# Shaping a minibinder against a metal-dependent transcriptional regulator

Our target was a metal-dependent transcriptional regulator from Oscillospiraceae, possibly just one domain of the protein.

Target sequence: MKERTARFDGRAPSRLIKNESREDYLESIFLLQRELERPIRSFELSEQMNLSKPSVCRAMNILRDQELVTMDDDYFISLTEKGITEAKRVYAKHCYFKAILMGAGIEEETAENEACRIEHIISDKSFFLLREKYPVGEPIN

The site had two parts: a helical patch comprising Lys98, Ala99, Met102, Gly103 and Glu108, and the C-terminal tail, from Pro135 to Asn141.

We began with this 65-residue minibinder: MFKTLDEAIKWAAEQSKKYKSRPYWLWRVKVAGEFAYVVADNNGNAKMSFSDEEMAREYLEELER

Modelled complex:
Amino acid sequence: MKERTARFDGRAPSRLIKNESREDYLESIFLLQRELERPIRSFELSEQMNLSKPSVCRAMNILRDQELVTMDDDYFISLTEKGITEAKRVYAKHCYFKAILMGAGIEEETAENEACRIEHIISDKSFFLLREKYPVGEPIN
Amino acid sequence: MFKTLDEAIKWAAEQSKKYKSRPYWLWRVKVAGEFAYVVADNNGNAKMSFSDEEMAREYLEELER
Repeated sequence: MKERTARFDGRAPSRLIKNESREDYLESIFLLQRELERPIRSFELSEQMNLSKPSVCRAMNILRDQELVTMDDDYFISLTEKGITEAKRVYAKHCYFKAILMGAGIEEETAENEACRIEHIISDKSFFLLREKYPVGEPIN
Repeated sequence: MFKTLDEAIKWAAEQSKKYKSRPYWLWRVKVAGEFAYVVADNNGNAKMSFSDEEMAREYLEELER
């Protein structure tokens, strides 16, 4: 009989996971691109995410192969339409759970950090059903 | 959530006042079954409301310029 174990500290995702790491990259690119109003450089993403430049470079190549980003000859990164769609879903989950936590009285920094973790756990179906049944005012900037 | 836009605007202004991490907040709220988008500063002053998210974001960008 195989024993199931789970790591619950939430810090493991960026080292071990493919999906959670992909979602963090896409969300970070989306937000940074929106703020700067232009394609972004990989070093800007490296600084935003506090990751090494080689790690970001490898991730961008993977995301490009998955058709989630494009990269030009000067290493400017843009999300594809597919990448934008996926990033927007992750960010919508973030905003919803941040609002729930803040509404319960959780201070903003903690709500932000915990929403960042929760957004990767909740399936799209569960999120859409939750938001429809329990609407809240969401901070979306 | 809210029956009137005025209620939603007041709520958004009060929420924006509580949280100082941004000079302006953009809130997505439900008013009489429809979504509205309220921009308020972190001093509790409501600036504008919209029925369209992209218009609200464009307005916010102008404020932050």

Its first strand lay along the target's tail, with binder Leu26 and Arg28 making backbone hydrogen bonds to target Ile140 and Glu138. A script chose the substitutions, and each mutant was built on and compared with the best design so far, which we will call the template. All structures and binding outcomes here were computed, not measured.

## 1. Trp27His

We start in the binder's first strand, where Trp27 rested against target Glu138 and Pro139. With histidine there, the modelled interaction got weaker, and no reliable pose emerged. A broad aromatic ring suits a proline neighbour, and the smaller, more polar histidine probably covered it less well.

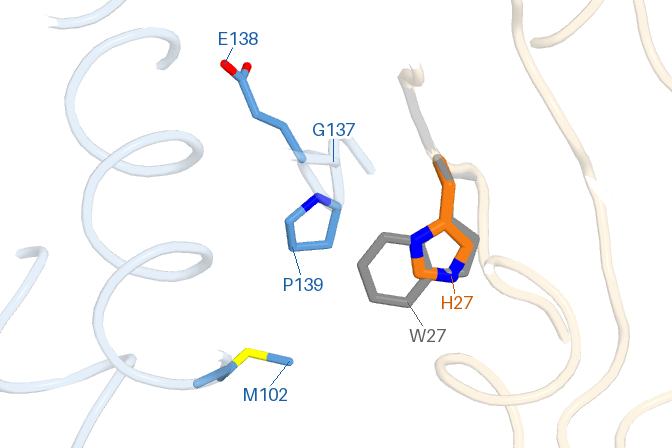
Trp27His laid onto the template's pose near target Glu138 and Pro139, with the old side chain gray, the new one orange and target residues blue. In every panel, a dashed line is a polar contact in that particular model; only those that persist from model to model count as bonds in the text.

## 2. Val29Ala

Two positions along, binder Val29 only grazed target Gly137. The alanine mutant was predicted to bind more weakly, and its placement was uncertain. Glycine offers no side chain, so the binder may need to supply the bulk here. Alanine also favors a strand less than valine does.

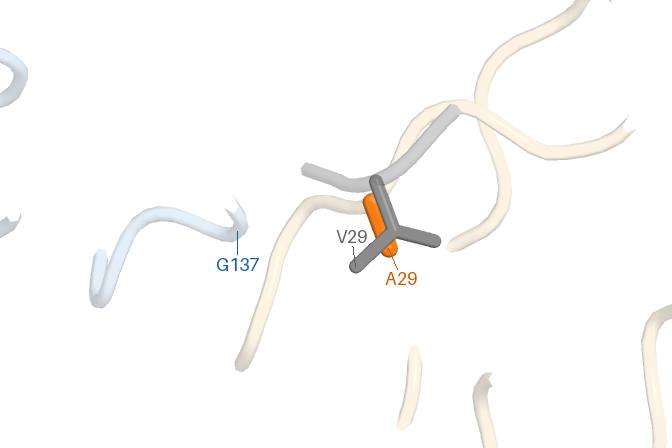
Val29Ala beside target Gly137.

## 3. Tyr19Phe/Trp27Arg/Val29Ile

Binder Tyr19, in a loop, leaned on target Met102, while Trp27 and Val29 faced the tail as before. This mutant was inferior by the score and could not be placed with confidence. Losing the tryptophan again is a plausible cause, though we cannot separate the three substitutions.

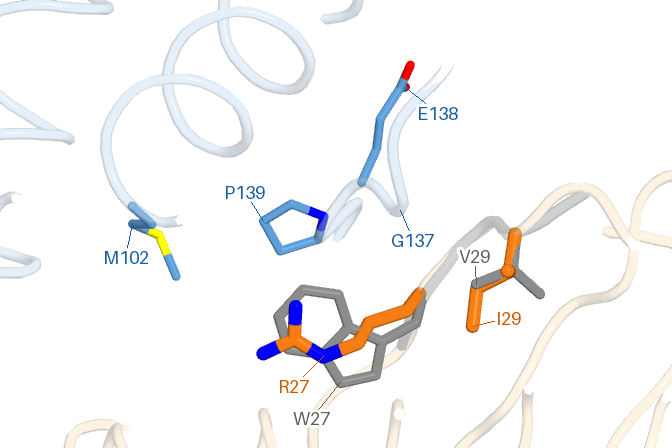
Trp27Arg and Val29Ile laid onto the template's pose, with target Met102, Gly137, Glu138 and Pro139.

## 4. Leu26Phe/Glu53Arg

Binder Leu26 met target Ile140 and Asn141 through both packing and backbone hydrogen bonds, and Glu53, in the second helix, also touched Ile140. The modelled interaction became far weaker, leaving no trustworthy pose. A larger ring may have crowded the paired backbones, or the charge reversal may have unsettled the helix.

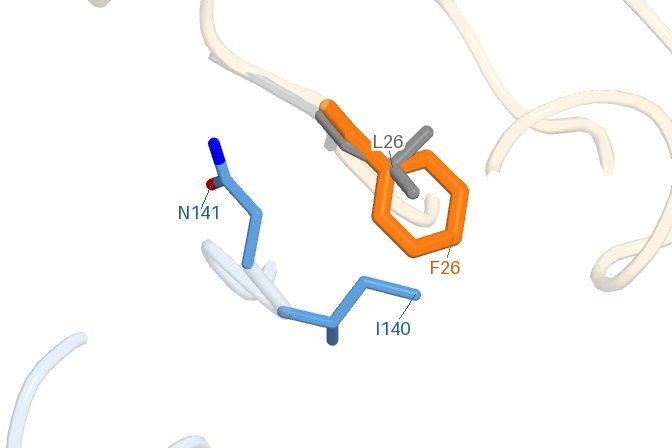
Leu26Phe laid onto the template's pose, by target Ile140 and Asn141.

## 5. Tyr19Arg/Val38Ile/Arg57Gln

Here binder Tyr19 lay against target Met102, and Val38, in the second strand, had no lasting target contact. Binder Arg57 hydrogen-bonded to the backbone of Ile140 but sat near the positive target Arg34. The mutant was predicted to bind far more tightly and became the template.

Arg19 now spanned target Lys98, Met102 and Glu108, despite sharing the lysine's charge. Ile38 stayed off the interface, and Gln57 just brushed Ile140. Elsewhere, binder Gln15 gained packing and a hydrogen bond at target Ala99, Trp27 reached Gly137, and Met1 left Pro135. A firmer hold on the helical patch may explain the gain, but no substitution can claim it alone.

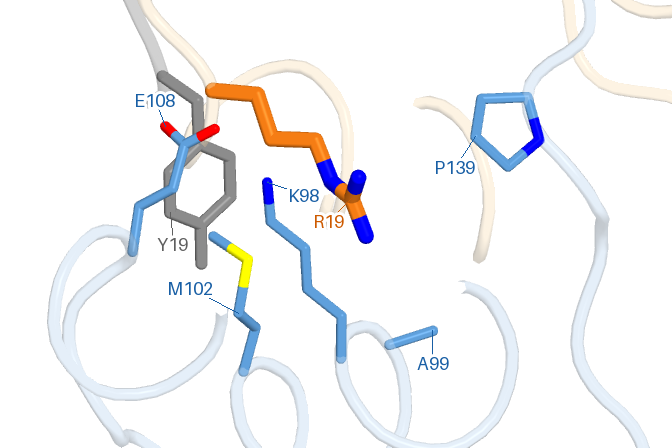
Tyr19Arg among target Lys98, Ala99, Met102, Glu108 and Pro139.

## 6. Gln15Met

Binder Gln15, in the first helix, packed against target Ala99 and hydrogen-bonded to its backbone. Methionine left the design far inferior by the score. Met15 found no steady partner, and binder Arg19 lost its packing on target Glu108. Methionine is about as long as glutamine but cannot donate a side-chain hydrogen bond, so the amide was probably an anchor.

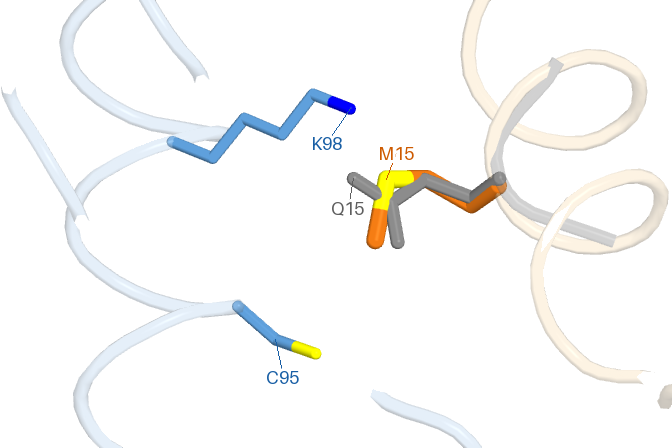
Gln15Met with the template laid onto the mutant's pose, near target Cys95 and Lys98.

## 7. Phe2Tyr/Arg22Gln/Trp25Met

All three binder residues touched the target's tail: Phe2 at Pro135 and Val136, Arg22 at Asn141, and Trp25 at Pro139. Predicted binding was far weaker, and the pose was unresolved. Removing another tryptophan from Pro139 may have been costly, although the other two substitutions could have contributed.

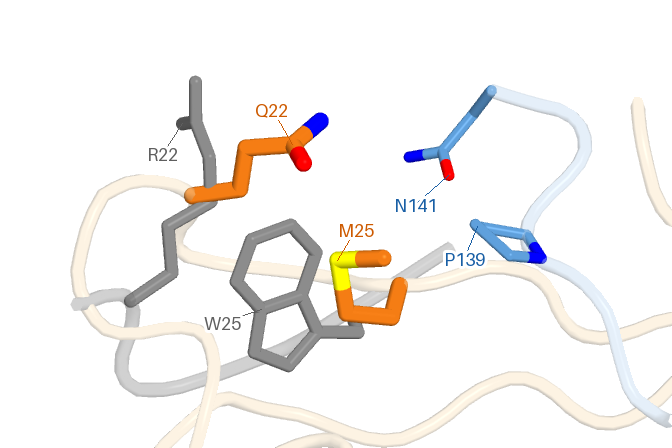
Trp25Met and Arg22Gln, with target Pro139 and Asn141.

## 8. Val29Ile

We return to binder Val29 and its glancing contact with target Gly137. With isoleucine alone, the modelled interaction got stronger, and we carried this mutant forward. Ile29 packed properly against the glycine. Its extra carbon likely closed a gap while keeping the branched shape that strands favor. That fits the alanine result, and suggests that mutant 3 suffered from its other substitutions.

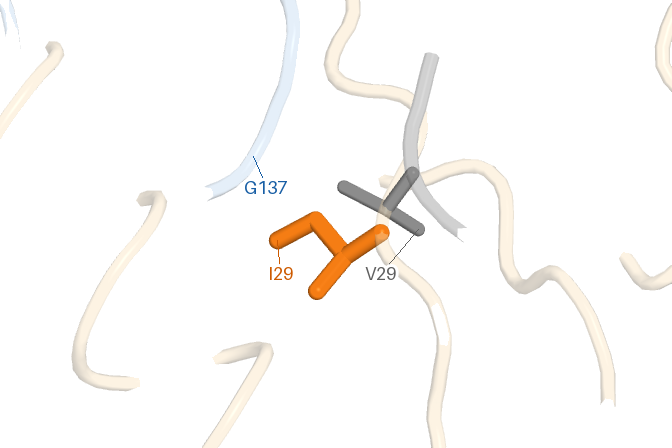
Val29Ile next to target Gly137.

## 9. Lys18Glu/Glu53Lys

Both substitutions reversed a charge. Binder Lys18, in the first helix, packed on target Met102 and hydrogen-bonded to its backbone, while Glu53 touched Ile140. By the score, the result was far inferior.

Lys53 still touched Ile140, but Glu18 made no stable contact, and binder Trp11 and Gln15 both lost target Ala99. Glutamate cannot donate a hydrogen bond to a backbone carbonyl and is a poor partner for methionine, so position 18 is the likelier culprit.

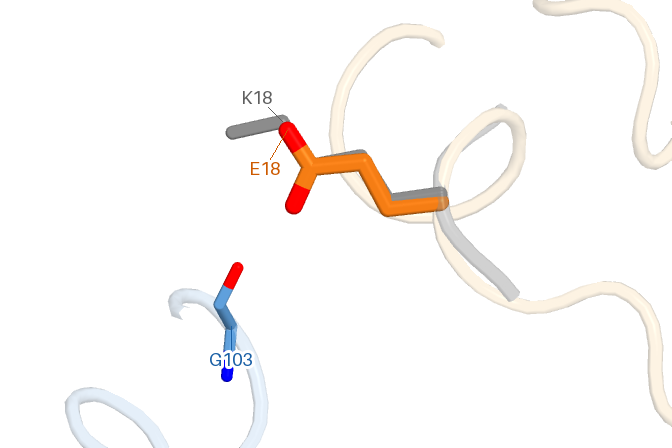
Lys18Glu with the template laid onto the mutant's pose, near target Gly103.

## 10. Gln57Arg

Binder Gln57 was only skimming target Ile140, and this substitution restored the starting residue. Predicted binding was essentially unchanged, so the template stayed. Arg57 regained its hydrogen bond to the Ile140 backbone, perhaps offset by the cost of taking a charged group out of water. The gain in mutant 5 therefore probably owed little to position 57.

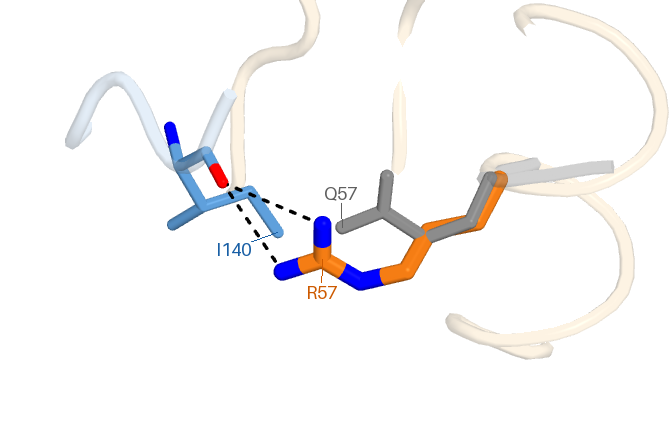
Gln57Arg beside target Ile140.

## 11. Lys18Met/Gln57Phe

Binder Lys18 offered packing and a hydrogen bond to target Met102, and Gln57 lay at the edge of Ile140. The double mutant was superior by the score and took over as the template.

Met18 gave up the hydrogen bond but kept the packing, while Phe57 settled against target Ile140 and Asn141. Both put a nonpolar side chain against a nonpolar target residue, which plausibly helped, though we cannot divide the credit.

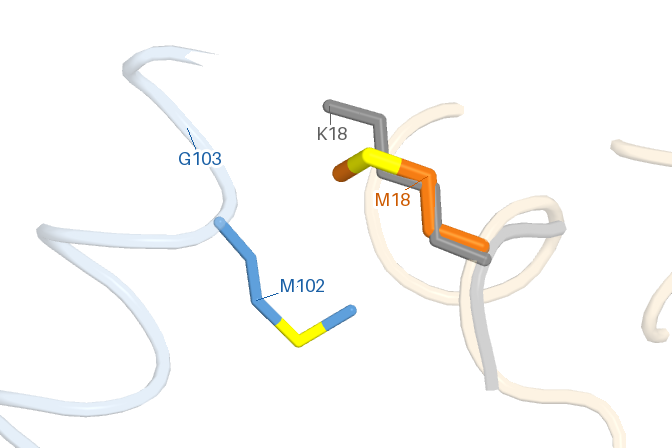
Lys18Met with target Met102 and Gly103.

## 12. Gln15Arg/Arg19Tyr/Lys20Asn

Binder Gln15 held target Ala99, Arg19 stretched across Lys98, Met102 and Glu108, and Lys20 scarcely reached Glu108. The modelled interaction got weaker.

New hydrogen bonds did form, from binder Tyr19 to the Met102 backbone and from Asn20 and Ser21 to Glu108. But Arg15 made only faint contacts, binder Trp11 lost Ala99, and Phe2 lost Val136. The added bonds apparently did not make up for the looser grip around Ala99.

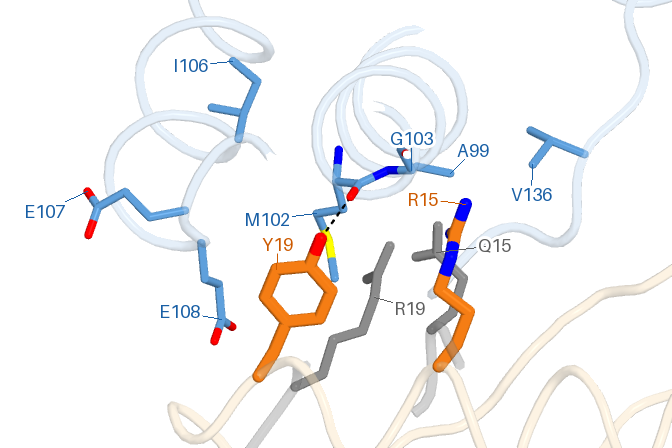
Arg19Tyr and Gln15Arg, with target residues including Ala99, Met102, Glu108 and Val136.

## 13. Met1Phe/Arg22Met/Leu26Ile

Binder Met1 touched target Pro135, Arg22 touched Asn141, and Leu26 was paired with Ile140 and Asn141. This mutant was predicted to bind far more weakly.

All three positions kept their contacts, and Phe1 even added target Tyr134. The only loss was the packing of binder Arg28 on Ile140. Isoleucine's different branching may have disturbed the fit, but the contacts do not explain so large a drop.

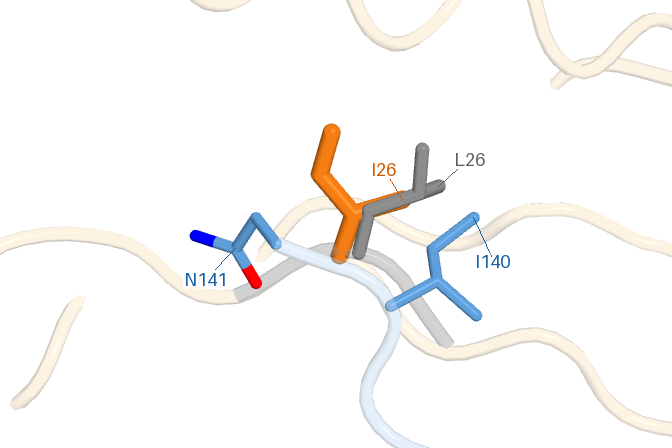
Leu26Ile beside target Ile140 and Asn141.

## 14. Arg19Asn/Tyr37Trp

Binder Arg19 lay across the helical patch, and Tyr37, in the second strand, packed against target Ile140. The modelled interaction turned out much weaker.

Asn19 hydrogen-bonded to the target Met102 backbone but lost the arginine's packing, and Trp37 hardly touched Ile140. Binder Trp11 and Gln15 again came away from Ala99, despite new contacts by Met1, Phe2 and Arg22. Asparagine was probably too short to span the patch, and tryptophan may have fitted poorly.

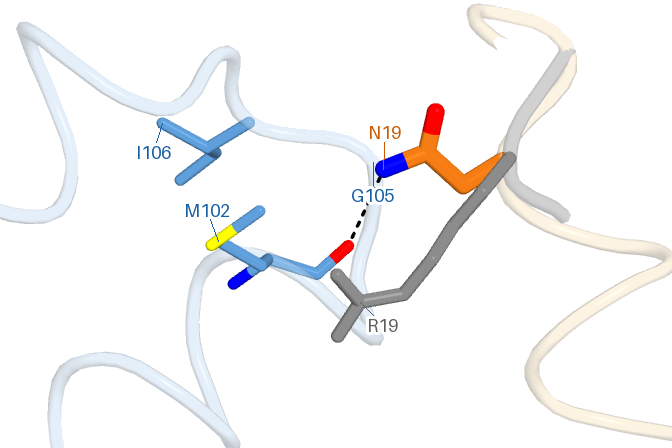
Arg19Asn with the template laid onto the mutant's pose, near target Met102, Gly105 and Ile106.

## 15. Trp11Tyr/Met18Lys

In the binder's first helix, Trp11 bridged both parts of the site, touching target Ala99, Val136 and Gly137, while Met18 rested on Met102. The pair proved far inferior by the score.

Tyr11 kept only Gly137, adding a hydrogen bond to its backbone, and Lys18 made just slight contact with Met102 and Glu108. Binder Gln15 lost Ala99, and Phe2 lost Val136. Earlier templates had accommodated Lys18, so the smaller ring at position 11 is the stronger suspect.

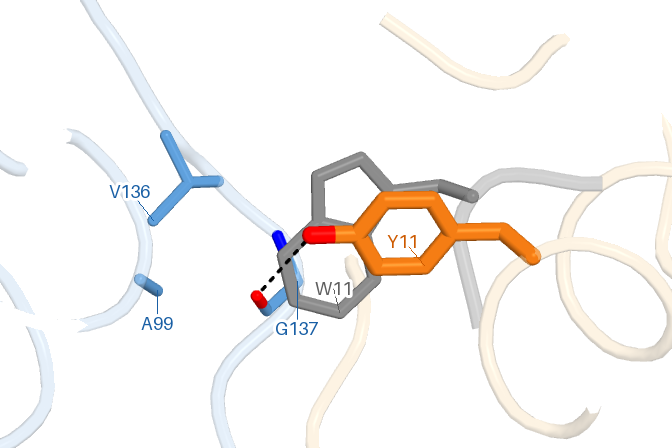
Trp11Tyr with target Ala99, Val136 and Gly137.

## 16. Phe2Tyr/Arg19Trp/Ile29Asn

Binder Phe2 sat against target Val136, Arg19 against Lys98, Met102 and Glu108, and Ile29 against Gly137. Predicted binding weakened sharply, with no dependable pose to inspect. Two nonpolar contacts had received polar groups and a flexible cation had become a rigid ring, and any of these could have hurt.

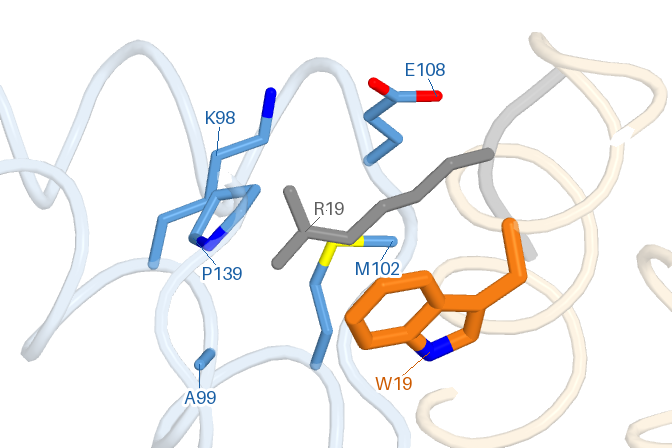
Arg19Trp laid onto the template's pose, among target Lys98, Ala99, Met102, Glu108 and Pro139.

## 17. Met18Trp/Glu53Asp/Leu60Ile

Binder Met18 packed on target Met102, while Glu53 and Leu60, in the second helix, met Ile140 and Asn141 respectively. The modelled interaction was far weaker.

Neither Trp18 nor Asp53 held a target contact, and Ile60 only brushed Asn141. Tryptophan may have been too bulky and aspartate too short, and both aspartate and isoleucine favor helices less than the residues they replaced.

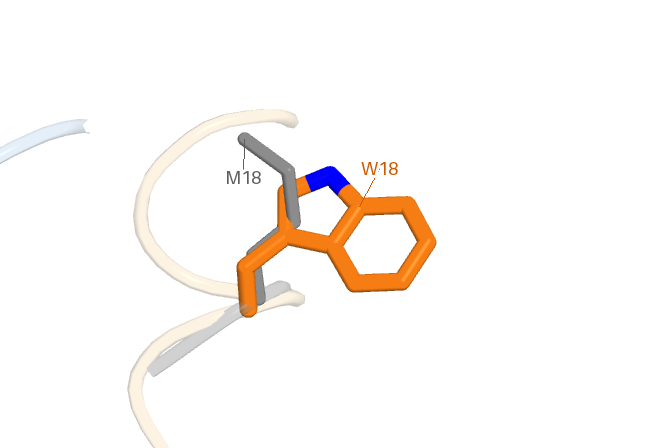
Met18Trp with the template laid onto the mutant's pose, and no target residue close enough to draw.

## What this target wants

The best design was mutant 11, which differed from the start by Lys18Met/Tyr19Arg/Val29Ile/Val38Ile/Arg57Phe. It was predicted to bind far more tightly than the starting design, with a confidently modelled interface.

Final sequence: MFKTLDEAIKWAAEQSKMRKSRPYWLWRIKVAGEFAYIVADNNGNAKMSFSDEEMAFEYLEELER

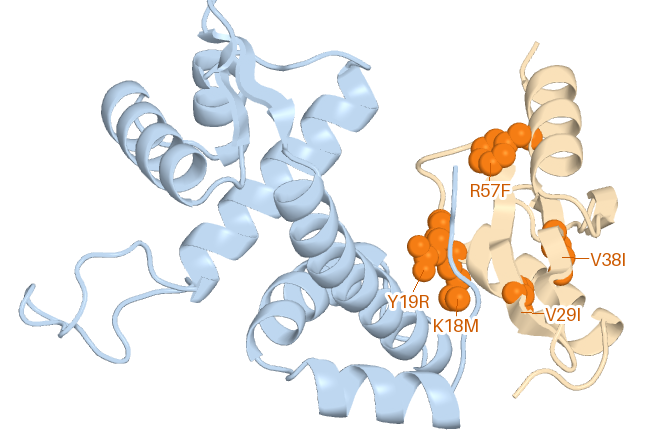
The final complex, with the target pale blue, the binder pale orange and the side chains that differ from the start as orange spheres.

Along the tail, the predictions favor a binder strand whose backbone pairs with target Glu138, Ile140 and Asn141 through Arg28, Leu26 and Tyr24, with Arg28 also forming a salt bridge to Glu138. They favor tryptophans at binder positions 25 and 27 against Pro139, and isoleucine at 29 against Gly137. Binder Tyr37, Glu53, Phe57 and Leu60 enclose the end of the tail, while Met1 and Phe2 cover its start.

At the helical patch, they favor binder Trp11 bridging to the tail and the Gln15 amide bonding to the backbone of target Ala99. Long, flexible side chains suit the area around target Met102, with methionine at binder position 18 and arginine at 19.

The predictions argue against shrinking binder positions 27 or 29, or removing the amide at 15. Less certainly, because these substitutions came in groups, they disfavor replacing Trp11, Trp25 or Leu26, an acidic or very bulky residue at 18, and a short or aromatic one at 19. Above all, they favor holding both parts of the site at once, and added hydrogen bonds elsewhere did not rescue the mutants that lost their grip on target Ala99.